Q: What are the two starting sequences?

A: The target is the bacterial non-specific DNA-binding protein Dps: MTTKNLIGLDKVASEAISVELNKLLANYQVLYMNTRGYHWNIKGEQFFELHVKFEEIYTDLQTKVDELAERILTVGHTPDHSFSRYLEQSEIKEHIQAYRGKECVSGLVEGFSILVKHQRSILEMAGESNDEGTAALMGDYIREQEKLLWMLNAYLH

The starting design is a minibinder of 66 residues: SSERDRREERLEELERRYRRLLRFMAIIKRLIKKASGSKREEYEETLRKFQERAEEVKREMERVRQ

The predicted pose of the binder on its target:
């Protein structure tokens, strides 16, 4: 019985990481839908800037959803692909009826703070199991989203 | 920097590693609960390896604290 998967990582450790990546995927999907809602429904002050910015953000989230799903496949497991499973696993909650800039941006700050925290945890686990590919992917997301959090916070103050 | 500062930094590193080992173990324990047969045995063997690593880290933390 081999203890290593296709890419030379411990099979059980990789399964544990895939469980966490699937929870992260669920968080991404909920935040993606929230951000699309912000884009569709934003009203009022700075509408044009916010409308464009929210579209940029959910477009980036959609790209990363695919990258996460493909990483789960790469480590030998199946990405979750049902809305009910995403809602069950996500820490980020659906955010409805947000129509003003401060409400929407506050929701993004909360959502991305959850993502950064979870990604940092996965990065640490990947380091323990010598999963440099997962660690690098998490590191890239963390760097980008920490910068985004600074900018979103600057909008709120 | 002082000897006390190095000890604190080393303890923080060990504590971080201990916490991530505990996270792995928690996930593997949940996988064990859903598993049976040879798959469960594979999970249990890996859990023991992480437990051994966690115990080593715990002993090292005790040594550094002295």

The structures and binding effects that follow may be plausible, but all are computed, not measured.

Q: Where does the binder sit?

A: Across two helical stretches of the target, one from Val12 to Lys23 and the other from Ser121 to Ser129. On the binder's first helix, Phe24, Ile27, Ile28 and Leu31 lie against target residues that include Val12, Ala13, Ala16, Ile17, Val19 and Met125, while Arg17, Arg20 and Arg23 form salt bridges with the target's Glu124 or Glu128. From the binder's second helix, Tyr43 and Thr46 meet the target's Val12, and Arg53 pairs with its Glu128.

Q: In the first round, does Phe24Arg enhance binding?

A: No, predicted binding is greatly diminished. The phenylalanine rests against the target's Ala13, Ala16, Ile17, Met125 and Glu128, spanning both helical stretches. With arginine, the binder has no reliable placement. A charged group probably cannot settle on this largely nonpolar patch, even with a glutamate nearby.

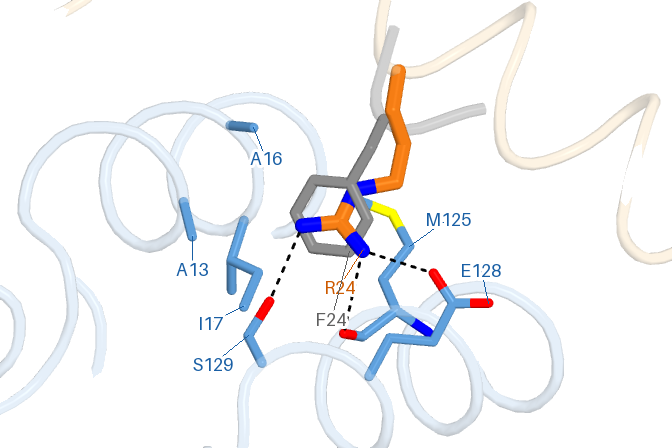
Phe24Arg beside the target's Ala13, Ala16, Ile17 and Met125, with the old side chain gray, the new one orange and target residues blue. These views use one predicted model apiece and draw its polar contacts as dashes; the discussion ignores those that don't recur across predictions.

Q: Say we put Leu31Phe into the binder. Gain, loss or no real change?

A: A predicted gain. Leucine, on the first helix, touches only the target's Glu15, whereas phenylalanine also reaches Ala16 and Val19. The broader ring plausibly covers more nonpolar surface. This becomes the best design so far.

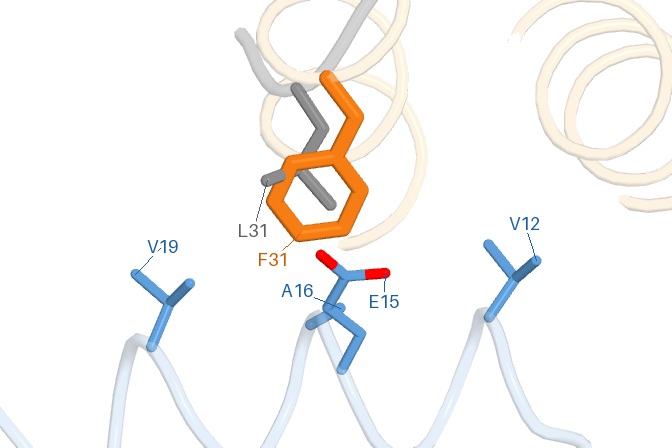
Leu31Phe with the target's Val12, Glu15, Ala16 and Val19.

Q: Weaker or stronger with Arg23His, Phe31Leu and Glu42Gln together?

A: Weaker, as modelled. Histidine keeps the arginine's contact with the target's Met125 but loses its hydrogen bond to Ser121. Leucine gives up the target's Ala16 and Val19, and position 42, on the second helix, stays at the fringe of the site. This round cannot separate their effects, and none is kept.

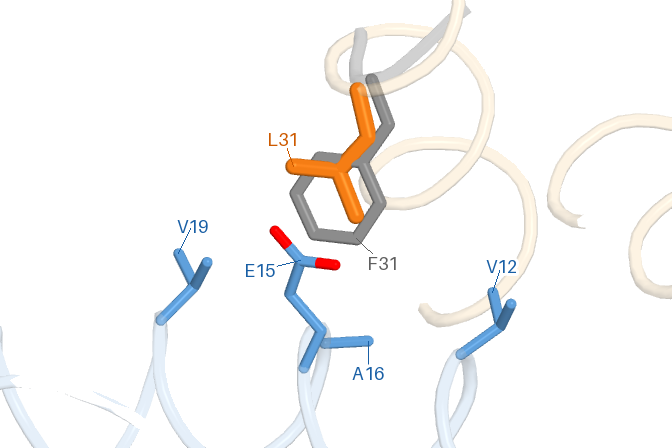
Phe31Leu with the target's Val12, Glu15, Ala16 and Val19.

Q: Does Thr46Ala weaken or strengthen the binder's grip?

A: It is predicted to strengthen it. Both side chains lie against the target's Val12, so the contacts do not explain the gain. Alanine favors a helix more than threonine does and puts no hydroxyl beside the valine, and either feature might help. Ala46 joins Phe31 in the best design so far.

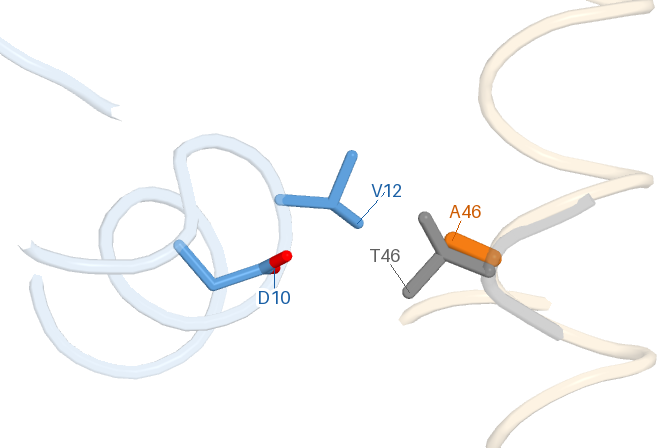
Thr46Ala with the target's Asp10 and Val12.

Q: Is binding improved by Arg53Tyr?

A: No, it is computed to fall. Arginine reaches from the second helix to form a salt bridge with the target's Glu128, while tyrosine makes no lasting contact with the target. Losing that charge pair is the likely cost, and Arg53 stays.

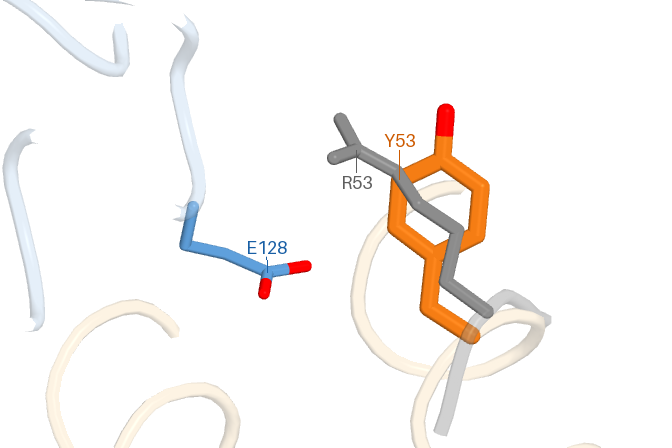
Arg53Tyr with the target's Glu128.

Q: Suppose the next round brings Leu21Phe. Gain, loss or no real change?

A: No real change is predicted. Leucine and phenylalanine both lean on the target's Glu128 from the first helix, and the larger ring finds no new partner. The mutation is not adopted here.

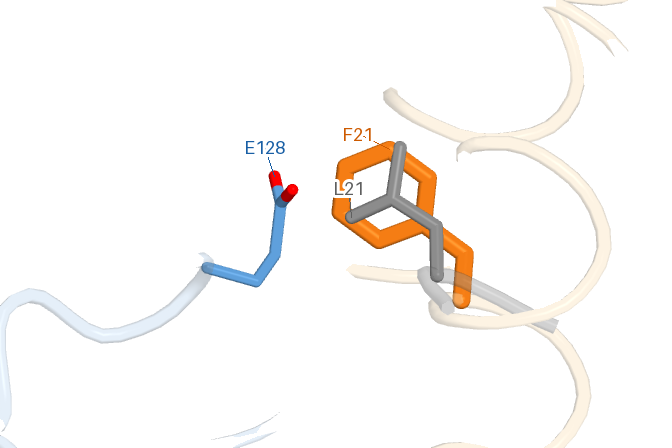
Leu21Phe with the target's Glu128.

Q: Weaker or stronger: the binder with Arg10Glu, Arg20Thr and Leu21Phe?

A: Stronger, by prediction. Thr20 gives up the arginine's salt bridge to the target's Glu128, but still touches Glu124 and Glu128 and adds Met125. Phe21 lies against that same Glu128, and position 10 has no settled target contact before or after. Elsewhere, the binder's Arg53 gains a hydrogen bond to the Glu128 backbone, while its Phe24 loses touch with that residue.

A shorter side chain at 20 may let the helices fit more closely, but no single mutation can be credited, and Leu21Phe alone made little difference. All three enter the best design so far.

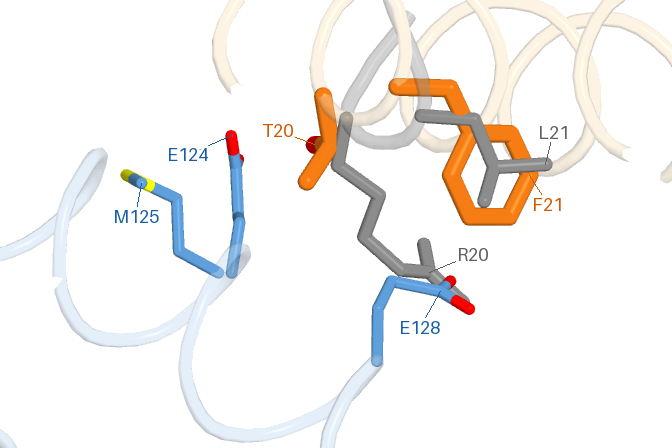
Arg20Thr and Leu21Phe with the target's Glu124, Met125 and Glu128.

Q: What does Phe24Lys do to the grip?

A: It weakens it greatly in the prediction. The ring's contacts with the target's Ala13, Ala16, Ile17 and Met125 give way to a complex with no dependable arrangement. As with arginine, the likely trouble is a charge where nonpolar surfaces meet. Phe24 stays.

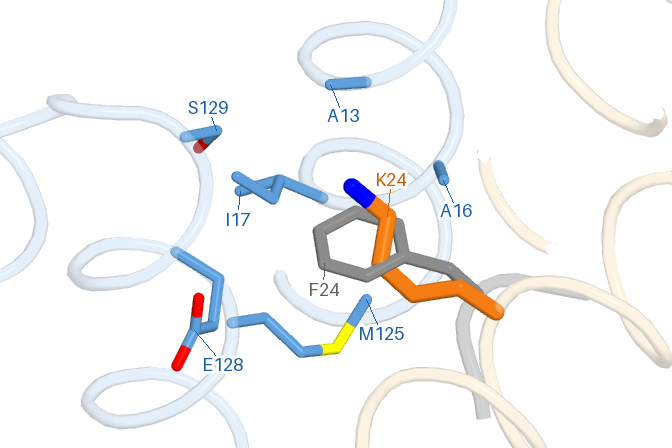
Phe24Lys, with the variant laid onto the earlier design's pose, beside the target's Ala13, Ala16, Ile17 and Met125.

Q: Does Arg53Glu enhance binding?

A: No, modelled binding drops sharply. The salt bridge and backbone hydrogen bond to the target's Glu128 both disappear, and the binder sits differently, with Glu53 against the target's Val12. Repulsion between the glutamates could explain why this does more harm than the neutral tyrosine. It is discarded.

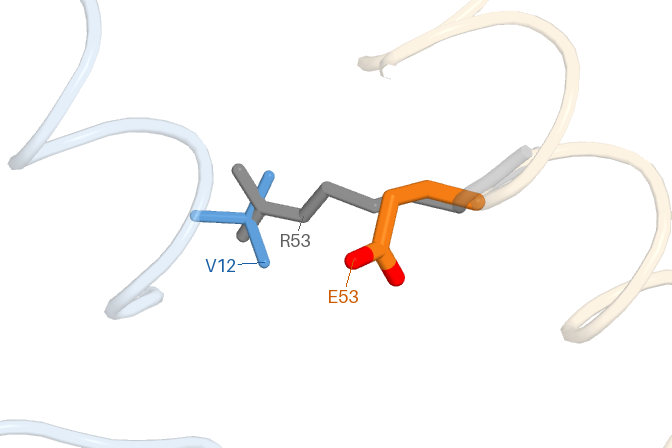
Arg53Glu, with the old binder laid onto the new pose, beside the target's Val12.

Q: Say we introduce Arg23Leu. Gain, loss or no real change?

A: No real change is expected. Leucine keeps the contact with the target's Met125 but cannot hydrogen bond to Ser121, and the binder's Thr20 slips away from the target's Glu128. The hydrogen bond therefore looks dispensable, at least with a nonpolar replacement. The best design so far retains Arg23.

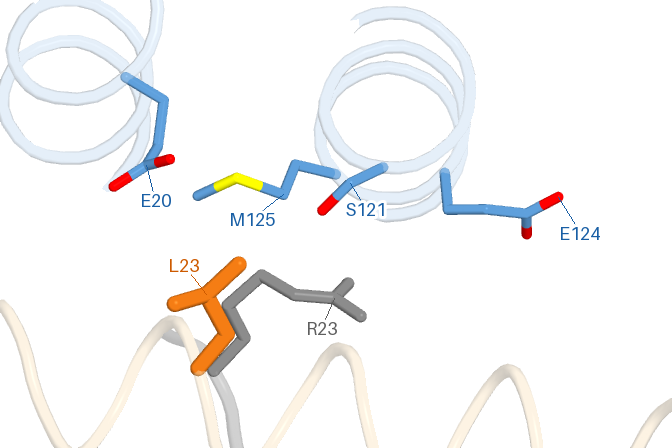
Arg23Leu with the target's Glu20, Ser121, Glu124 and Met125.

Q: Weaker or stronger with Phe31Tyr?

A: Weaker, the prediction says. Tyrosine still meets the target's Glu15 and Val19 but loses Ala16. Its hydroxyl may be awkward to accommodate here, shifting the ring. Phe31 is kept.

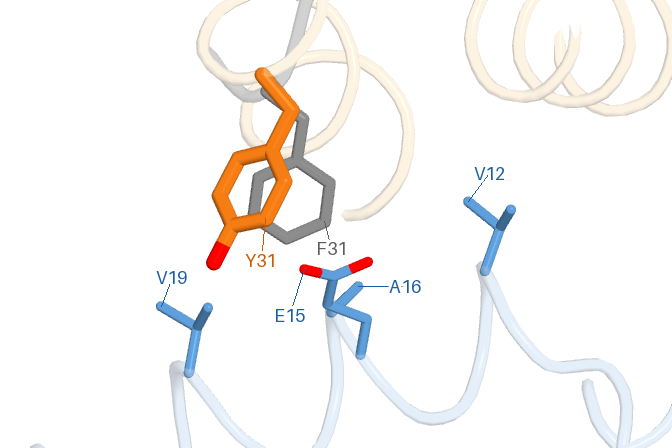
Phe31Tyr with the target's Val12, Glu15, Ala16 and Val19.

Q: Does Thr20His loosen or tighten the hold on the target?

A: It is predicted to loosen it a great deal. Histidine gains a hydrogen bond to the target's Glu124 but loses threonine's contacts with Met125 and Glu128, and the binder's Ile27 parts from the target's Val19. The rigid ring may fit poorly enough to displace the helix, outweighing the new bond. Thr20 stays.

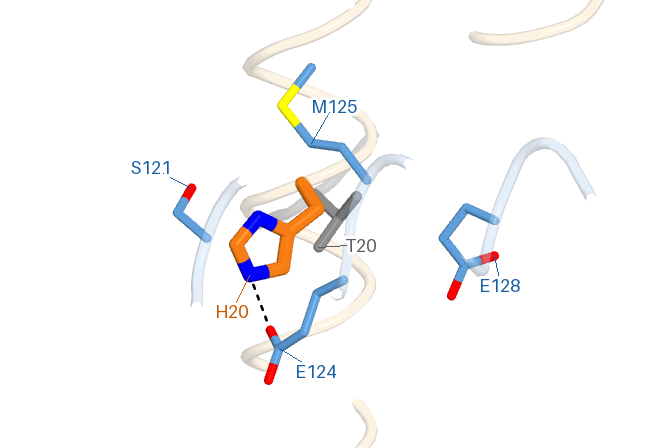
Thr20His with the target's Ser121, Glu124, Met125 and Glu128.

Q: Is binding enhanced by combining Arg17Tyr, Glu42Met and Arg53His?

A: No, it is computed to be far weaker. Tyr17 still touches the target's Glu128 but forms no salt bridge, and His53 has no stable contact. Met42 sits more fully against the target's Met1 and Val12 than glutamate does. Losing both salt bridges to Glu128 is a plausible cause, in line with the other changes at 53, though the mutations are not tested separately. The set is dropped.

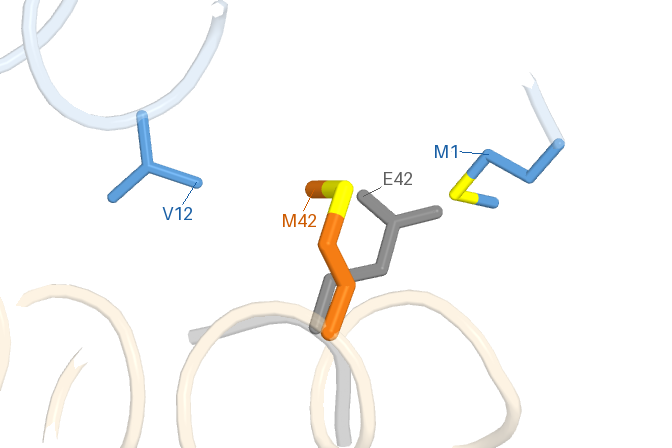
Glu42Met with the target's Met1 and Val12.

Q: Suppose the binder carries Ala46Gly. Gain, loss or no real change?

A: No real change in predicted binding. Glycine only grazes the target's Val12, but the binder's Phe50 now reaches the target's Ala13, which may compensate. Taken with the threonine result, this suggests that position 46 does best when small. Ala46 remains.

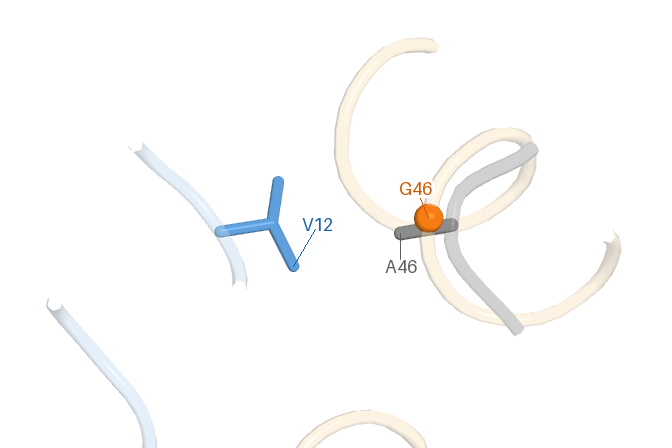
Ala46Gly with the target's Val12.

Q: Weaker or stronger with Arg23Lys, Ile27Leu and Phe31Ile?

A: Weaker, as computed. Lysine keeps the hydrogen bond to the target's Ser121 but leaves Met125. Leu27 picks up that methionine while retaining isoleucine's contacts with the target's Ala16, Val19 and Glu20. Ile31 reaches only the target's Glu15, and the binder's Thr20 loses the target's Glu124. The cost cannot be assigned to any one mutation, and none is carried forward.

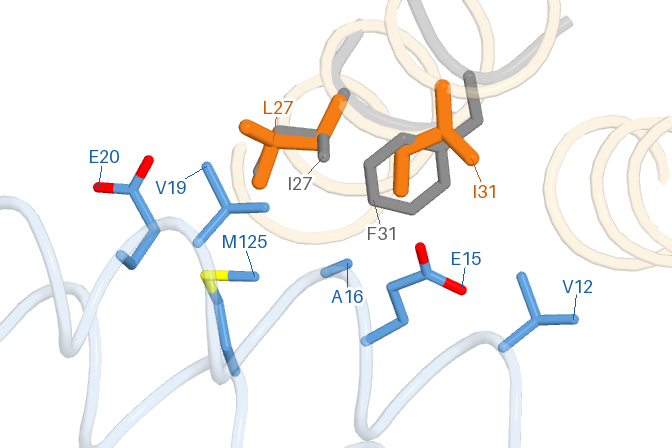
Ile27Leu and Phe31Ile with the target's Glu15, Ala16, Val19, Glu20 and Met125.

Q: Does Phe31Leu on its own weaken or strengthen the grip?

A: Neither: the predicted grip is essentially unchanged. Leucine again touches the target's Glu15 while missing Ala16 and Val19. The contacts do not explain why the ring helped earlier yet matters little now; its value may depend on the mutations adopted since. It also means that lost contacts at 31 need not account for the weaker combinations. Phe31 stays.

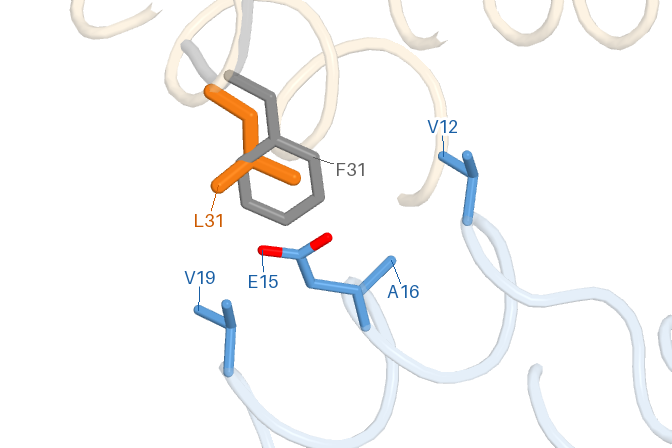
Phe31Leu with the target's Val12, Glu15, Ala16 and Val19.

Q: Is binding improved by Arg16Lys, Phe24Trp and Ser38Ile together?

A: No, it is greatly diminished in the prediction. Lys16 touches the target's Glu124 as arginine does, and position 38 stays clear of the target. Tryptophan keeps phenylalanine's partners and adds the target's Ser129. Around it, the binder's Arg17 and Thr20 no longer nestle against the target's Glu128, and its Ile27 trades the target's Val19 for Met125. An oversized ring could be wedging the surfaces apart, but Phe24Trp is not tested alone. These mutations are left out.

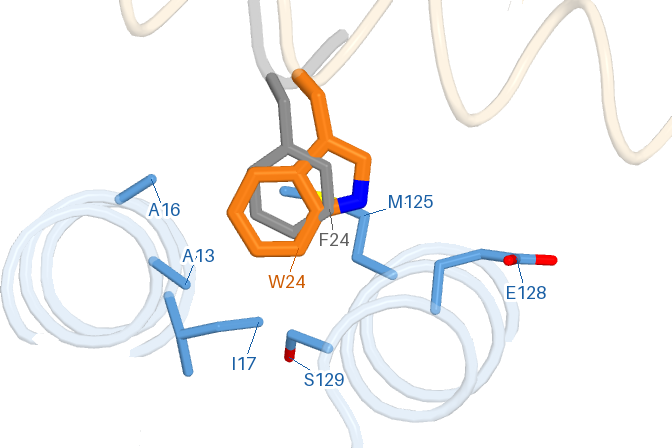
Phe24Trp with the target's Ala13, Ala16, Ile17, Met125, Glu128 and Ser129.

Q: Which design is best overall?

A: The one carrying Arg10Glu, Arg20Thr, Leu21Phe, Leu31Phe and Thr46Ala. It is predicted to bind far better than the starting design, with a confidently modelled interface: SSERDRREEELEELERRYRTFLRFMAIIKRFIKKASGSKREEYEEALRKFQERAEEVKREMERVRQ

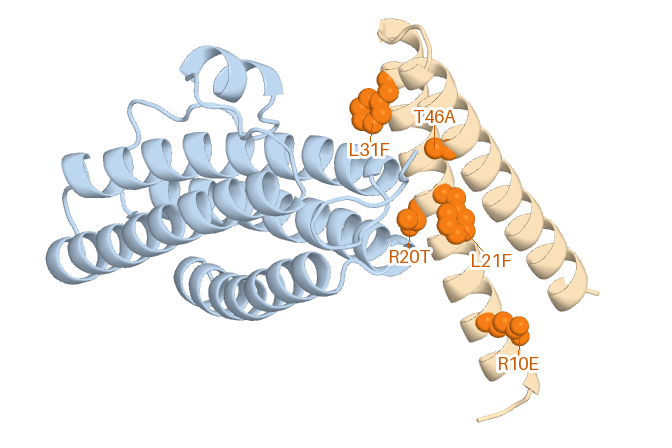
The whole final complex, with the target pale blue, the binder pale orange and the side chains that differ from the start as orange spheres.

Q: What does this target want from a binder?

A: The predictions favor a nonpolar center with positive charge beside it. The binder's Phe24 covers the target's Ala13, Ala16, Ile17 and Met125, supported by Ile27 and Ile28 along the same helix. Arg53 and Arg17 pair with the target's Glu128, and the evidence for needing arginine is clearest at 53.

Around that center, they favor phenylalanine at binder position 31, though leucine does about as well in the final design, and a small residue at 46, facing the target's Val12. Threonine suits position 20, although its benefit appears only in a combination. Position 21 accepts leucine or phenylalanine, and 23 accepts arginine or leucine.

They argue against a positive charge at 24, histidine at 20, tyrosine at 31, and tyrosine or especially glutamate at 53, with tryptophan at 24 also suspect. At this site, an added contact or hydrogen bond appears to be worth little if it disturbs the fit of the neighboring residues.